The target is a DUF4440 domain-containing protein from Actinomycetes. Its site spans helices, strands and loops, mixing hydrophobic side chains with many acidic ones.

Target sequence: MFEEIQEKYREAFNSGDVDALLDNYAQHGLTVVEPGVALSRSDDLREAMVTYFAEAKPRTDYEFVHTYVAGDVALVVTEWSLEEQGPDGGRETQRGRATDVLVREQDGKWRFAVDNRFGSR

Starting antibody Fv: VH: QVQLVQSGAEVKKPGASVKVSCKASGYNFLAYYMHWVRQAPGQGLEWMGYISPLSGRTNYHQNFKDRVTMTRDTSISTAYMELSRLRSDDTAVYYCARGVSFFRPRSPLDPWGQGTTVTVSS VL: DIVMSQSPSSLSASVGDRVTITCKSSQSVYNENSDKNYLAWYQQKPGKSPKLLIYWASRRASGVPDRFSGSGSGTDFTLTISSLQPEDFATYYCQQYNSGATFGQGTKLEIK

Here is the predicted structure of the unmutated complex.
Amino acid sequence: MFEEIQEKYREAFNSGDVDALLDNYAQHGLTVVEPGVALSRSDDLREAMVTYFAEAKPRTDYEFVHTYVAGDVALVVTEWSLEEQGPDGGRETQRGRATDVLVREQDGKWRFAVDNRFGSR
Amino acid sequence: QVQLVQSGAEVKKPGASVKVSCKASGYNFLAYYMHWVRQAPGQGLEWMGYISPLSGRTNYHQNFKDRVTMTRDTSISTAYMELSRLRSDDTAVYYCARGVSFFRPRSPLDPWGQGTTVTVSS
Amino acid sequence: DIVMSQSPSSLSASVGDRVTITCKSSQSVYNENSDKNYLAWYQQKPGKSPKLLIYWASRRASGVPDRFSGSGSGTDFTLTISSLQPEDFATYYCQQYNSGATFGQGTKLEIK
């Protein structure tokens, strides 16, 4: 059920296509950028994302842990990995657990209402 | 060429405040954390905290939490550090330094600004 | 706070010498998930701002000469200058960035 939206997110992320990545967000969807700090879509956020993808050339992957569905709202827990390039080309891999909120919109598609890669942190 | 250019030297009396600016150029100011580090005469480097220019979120070292305020003006790519209730032992060179991307708070600091000397004397 | 201890606090050396500076942290700066040690070395010349030399314990920053090398893991780290040059006389700082940021007290390298 949520494999489609997660694969779409991963593919956009790994291609560095920020507009395709943002298309996965519901109306008024939030990105958690730091523990306790969430931002809605803006030109500033988009520009910062474009810079991040160009410089870090990140690659992500995920595994489902838990999925909880209540009507048109879902809590999706994944474990993710992220590989990034540092300033001098060295690569760093990190892992984490995401707690994402998805909503099914009027077109029947699930989209991110809260994209939270920090889990309960 | 990435540059961080700081405001000029300041002389202050105890109890006053100082606000140091750090203007960034040559990179996307919004995409990197900005750190502040000070160095008292003859002493080592002391980390004060950082700000995210994108969100405005700050993280202050406990020793400065009650007296420091870090801000930014994204329209002019400038970060600010204000230290209040100055004491003579706040006499130091104050540096801004760029961290790595805002997705990665664990960062070495590169580049550094030229430093701003703040002298606090009665 | 993670405490960073450098040794020696100062040393005198001649051009051409091999110089070694050590840094110890009170807690590990190794991250198992990234397989990286979050340890950096900086050079500071008198009247100048610090310059990044080494990050991830052993990776040279851009433009840093090959004579500078970093090694170590966990809590014990070393900066080595293989053949000291006149421009290398400076103060050197280690910094951990695994949890917050903490600097060592510095090592002053003077010409003999």

Every structure and binding outcome here is computed rather than measured. Numbering is sequential along each chain. Binder residues are labelled heavy or light, and unlabelled residues belong to the target.

## Step 1

The changes are heavy S52->K / light W56->E. The serine grazes E34, and the tryptophan lies against G90, R91 and E92. Predicted affinity worsens greatly, and the starting design remains the incumbent. No reliable complex emerges, so new contacts cannot be assigned.

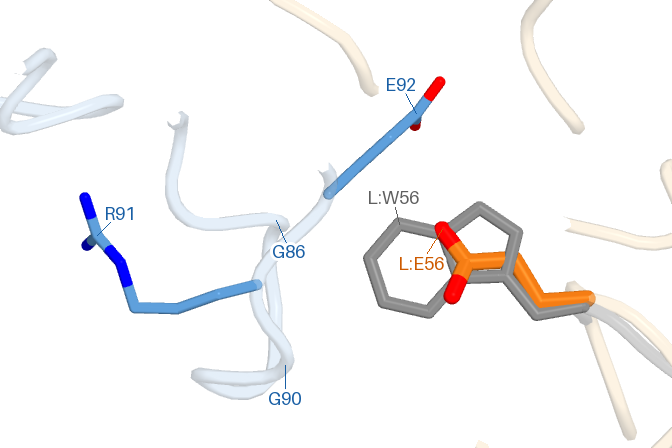
Light W56->E is overlaid on the earlier pose near G90, R91 and E92, with the old side chain gray, the new one orange and target residues blue. Throughout, dashed lines are the polar contacts of just the one model drawn; the discussion ignores those that don't recur across predictions.

## Step 2

Heavy R57->L / heavy F102->L replaces an arginine resting on V37 and a phenylalanine touching V33 and A48. The pair has little computed effect and is not kept. Heavy L57 still meets V37, while heavy L102 only brushes V33. New salt bridges from light K36 and light R59 to E92 may offset the reduced packing.

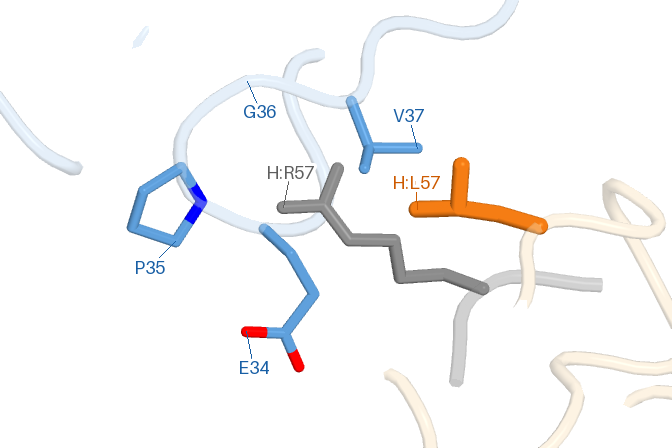
Heavy R57->L is shown with E34, P35, G36 and V37.

## Step 3

Heavy S52->K / light W56->R again alters the serine near E34 and the tryptophan against G90, R91 and E92. Predicted binding is severely impaired, and the incumbent stays. The variant has no dependable placement. Either charge at light 56 accompanies a large loss, which could reflect the missing ring, the shared heavy K52, or both.

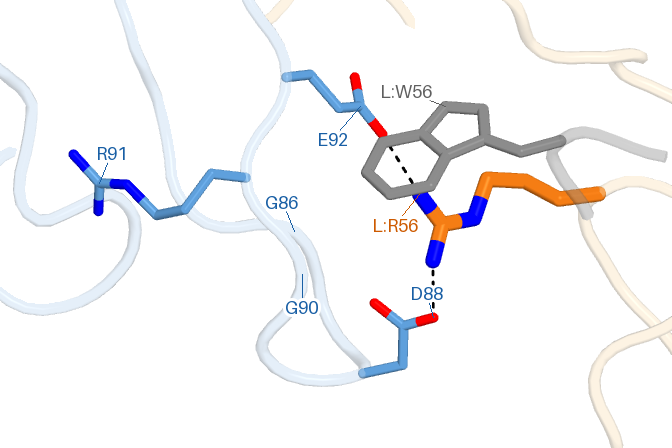
Light W56->R is shown with D88, G90, R91 and E92.

## Step 4

In heavy N28->H / heavy L30->Y, the original asparagine hydrogen-bonds to T51 and the E47 backbone, and the leucine touches D44. Modelled affinity worsens, so the pair is dropped. Heavy Y30 reaches D44, E47 and A48, but heavy H28 only skims E47 and T51. The broader packing probably cannot replace the hydrogen bonds.

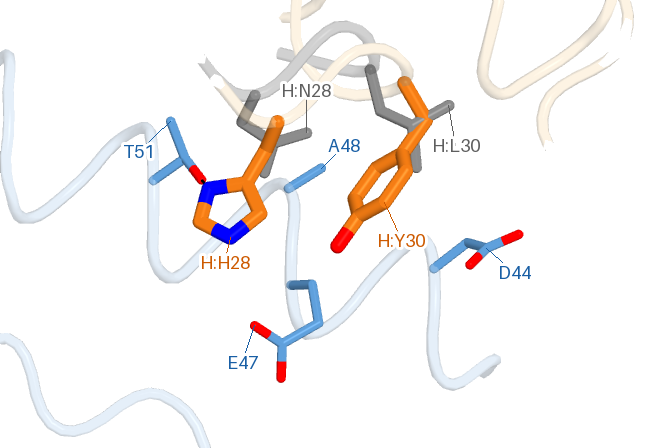
Heavy N28->H / heavy L30->Y is shown with D44, E47, A48 and T51.

## Step 5

Heavy L30->I alters the CDR-H1 leucine beside D44. The change is about neutral in the prediction, and the incumbent stands. Isoleucine, similar in size and hydrophobicity, makes the same contact.

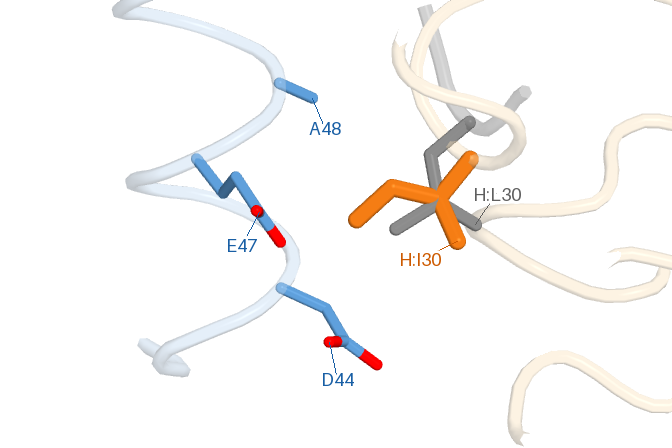
Heavy L30->I is shown with D44, E47 and A48.

## Step 6

Heavy R57->H replaces the CDR-H2 arginine against V37. Predicted binding is improved, and this variant becomes the incumbent. Histidine retains the V37 contact, and heavy Y50 gains a hydrogen bond to E34. The compact ring may help its neighbour settle, an effect not seen with leucine in step 2.

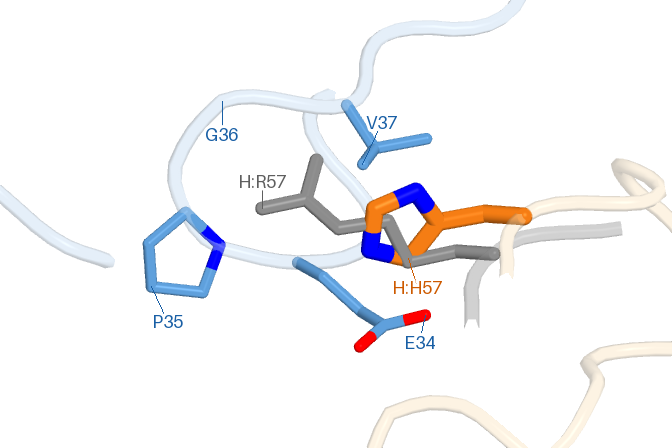
Heavy R57->H is shown with E34, P35, G36 and V37.

## Step 7

The changes are heavy L54->W / light R59->N. The leucine nestles among L39, D44, L45 and A48, while the arginine pairs with D88 and touches G90. Computed affinity falls sharply, and neither change is kept. No trustworthy pose results. Tryptophan may overfill the leucine's niche, though losing the salt bridge could also contribute.

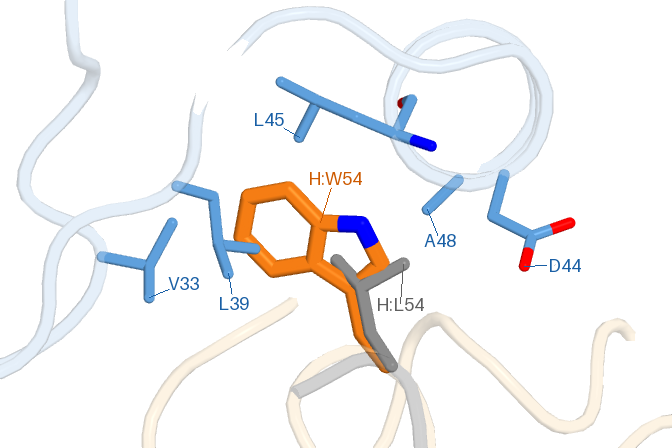
Heavy L54->W is overlaid on the earlier pose near L39, D44, L45 and A48.

## Step 8

Heavy L30->F / heavy F102->W enlarges the leucine on D44 and the CDR-H3 phenylalanine, now contacting V33, L45, A48 and M49. The prediction is strongly unfavorable, and the incumbent holds. Heavy F30 still touches D44, but heavy W102 loses V33 and L45, and heavy F103 also leaves V33. A poorly fitting indole is plausible, although the changes are not separated.

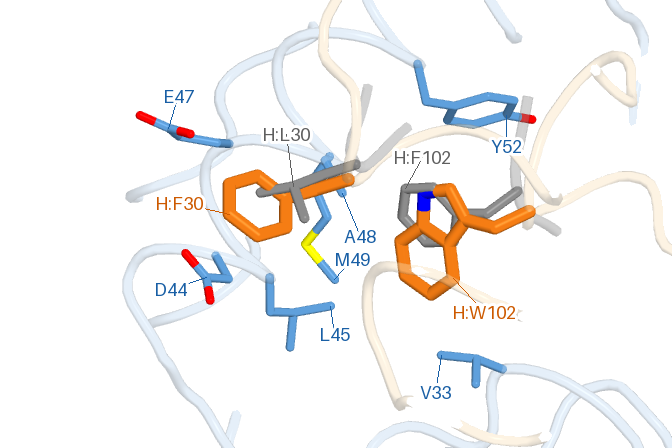
Heavy L30->F / heavy F102->W is shown with V33, D44, L45, A48 and M49.

## Step 9

Light E32->S / light Y55->R replaces a glutamate without lasting target contact and a framework tyrosine that touches P87 and hydrogen-bonds to D88. Modelled binding is improved, and both changes carry forward. Light S32 hydrogen-bonds to R95 through its backbone, light R55 stays against P87, and heavy R104 gains packing with Y52 and A56. Both changes make the binder more positive, which likely suits this acidic surface.

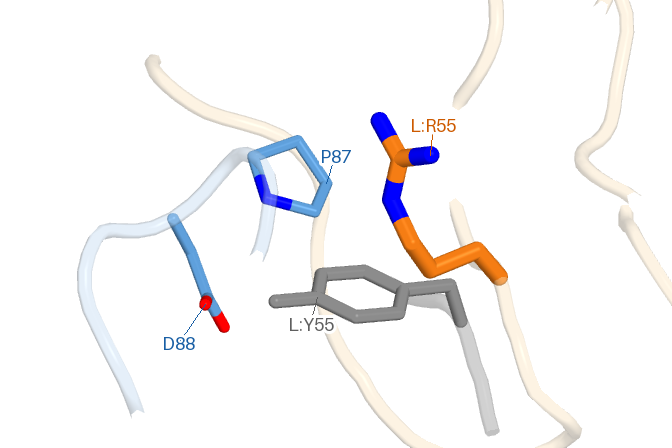
Light Y55->R is shown with P87 and D88.

## Step 10

In heavy F103->G / light S32->E, the outgoing phenylalanine lies against M49 and Y52, with its backbone bonded to R117, and the serine's backbone bonds to R95. Predicted affinity worsens greatly, leaving the incumbent in place. Glycine keeps only the R117 bond, the restored glutamate disengages, and heavy R104 loses Y52, A56 and Q85. Removing the ring probably loosens CDR-H3, though the reversion may share responsibility.

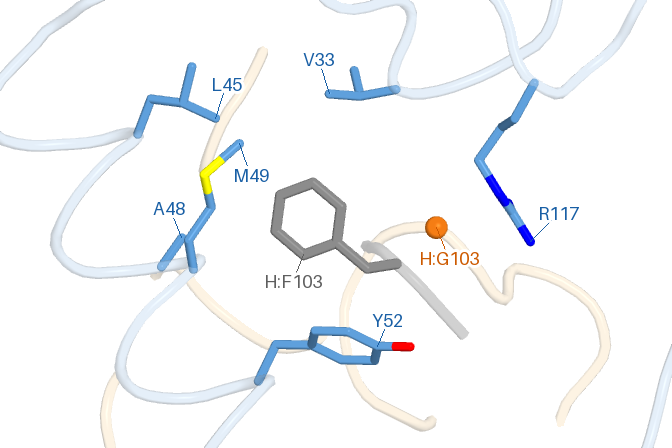
Heavy F103->G is shown with M49, Y52 and R117.

## Step 11

Heavy Y33->R replaces a CDR-H1 tyrosine that rests against E34 and hydrogen-bonds to it. The change is computed to be unfavorable and is discarded. Arginine forms a salt bridge with E34, and heavy S52 adds a hydrogen bond there, so the contacts do not readily explain the loss. The ring's shape may matter more than charge pairing.

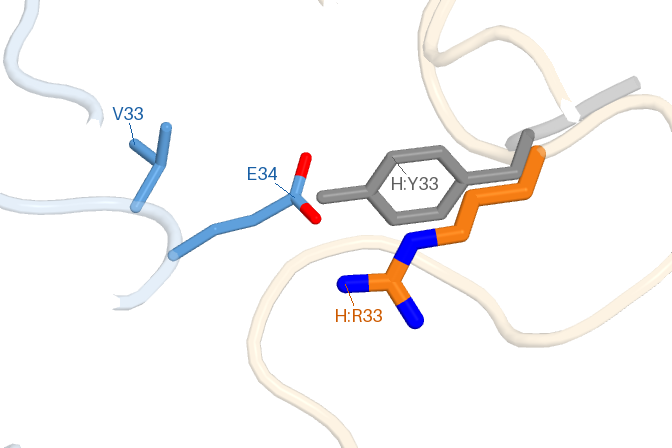
Heavy Y33->R is shown with V33 and E34.

## Step 12

Heavy M34->I / heavy P105->S alters a CDR-H1 methionine with no persistent target contact and a CDR-H3 proline touching Q94. Predicted binding is improved, giving a new incumbent. Heavy S105 hydrogen-bonds to E84 through both backbone and side chain, and heavy N28 gains a bond to E47. Serine offers the amide hydrogen and hydroxyl that proline lacks, a likely benefit. Heavy I34 remains off the interface but could help indirectly.

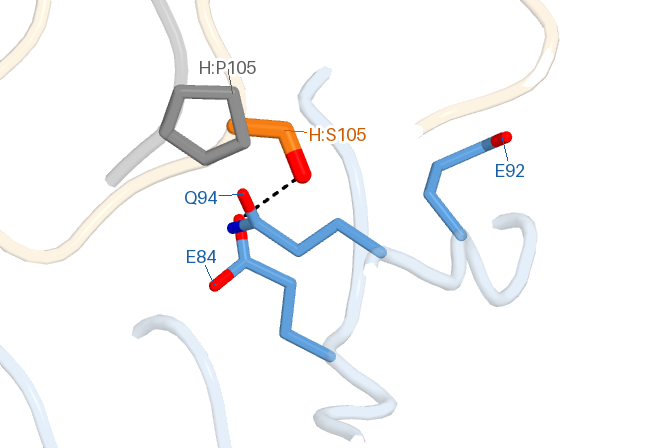
Heavy P105->S is shown with E84, E92 and Q94.

## Step 13

Heavy N28->D replaces the asparagine hydrogen-bonded to E47 and T51. Modelled affinity worsens, and the incumbent stays. Aspartate holds T51 but loses E47, while heavy Y32 loses its bond to E55. A carboxylate cannot donate hydrogen bonds as the amide does, and it probably repels E47.

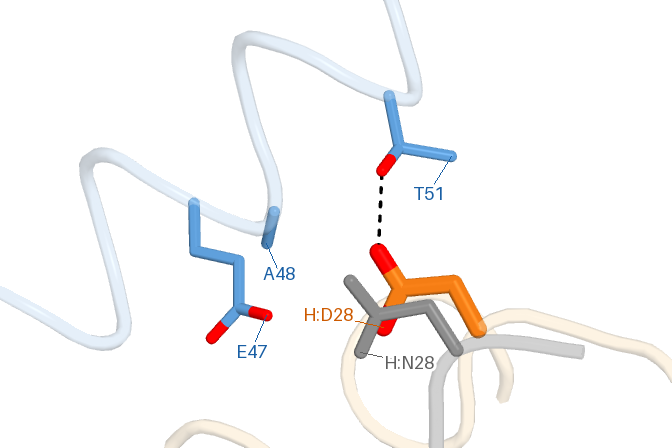
Heavy N28->D is shown with E47, A48 and T51.

## Step 14

The changes are heavy Y33->N / heavy R104->D. The tyrosine hydrogen-bonds to E34. The arginine forms salt bridges with E55 and E84, bonds to the Q85 backbone, and lies along Y52 and A56. The pair is predicted to be unfavorable and is not kept. Heavy N33 hardly reaches E34, and heavy D104 makes no stable contact, plausibly because nearby glutamates repel it. Either loss could contribute.

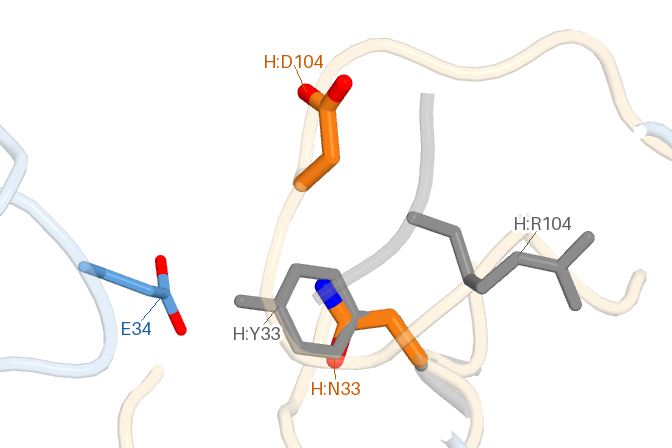
Heavy Y33->N / heavy R104->D is shown with E34, with the old binder overlaid on the new pose.

## Final design and target preferences

The best design is the incumbent from step 12, carrying heavy M34->I / heavy R57->H / heavy P105->S / light E32->S / light Y55->R. Its predicted binding is far better than the starting design's, and its interface is modelled with confidence.

Final sequence: VH: QVQLVQSGAEVKKPGASVKVSCKASGYNFLAYYIHWVRQAPGQGLEWMGYISPLSGHTNYHQNFKDRVTMTRDTSISTAYMELSRLRSDDTAVYYCARGVSFFRSRSPLDPWGQGTTVTVSS VL: DIVMSQSPSSLSASVGDRVTITCKSSQSVYNSNSDKNYLAWYQQKPGKSPKLLIRWASRRASGVPDRFSGSGSGTDFTLTISSLQPEDFATYYCQQYNSGATFGQGTKLEIK

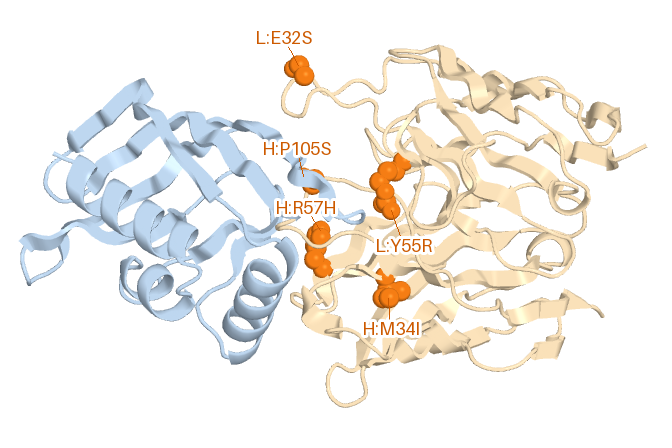
The final complex shows the target in pale blue, the binder in pale orange, and side chains that differ from the start as orange spheres.

The predictions favor a closely fitted hydrophobic centre: heavy L54 among L39, L45 and A48, heavy F102 on V33, and heavy F103 on M49 and Y52. Leucine appears tolerable at heavy 102, as does isoleucine at heavy 30.

Around that centre, they favor neutral hydrogen-bond donors facing glutamates: heavy N28 at E47, heavy Y32 at E55, heavy Y33 and heavy Y50 at E34, and heavy S105 at E84. Histidine suits heavy 57 beside V37. Positive side chains pair with acids, with heavy R104 at E55 and E84, light R55 at D88, and light K36 and light R59 at E92. Light W56 adds aromatic packing against P87 and E92.

The predictions disfavor aspartate at heavy 28 and arginine at heavy 33, despite the latter's salt bridge. On the less certain evidence of paired changes, they also argue against tryptophan at heavy 54 or 102, glycine at heavy 103, aspartate at heavy 104, lysine at heavy 52, and a charged replacement for light W56.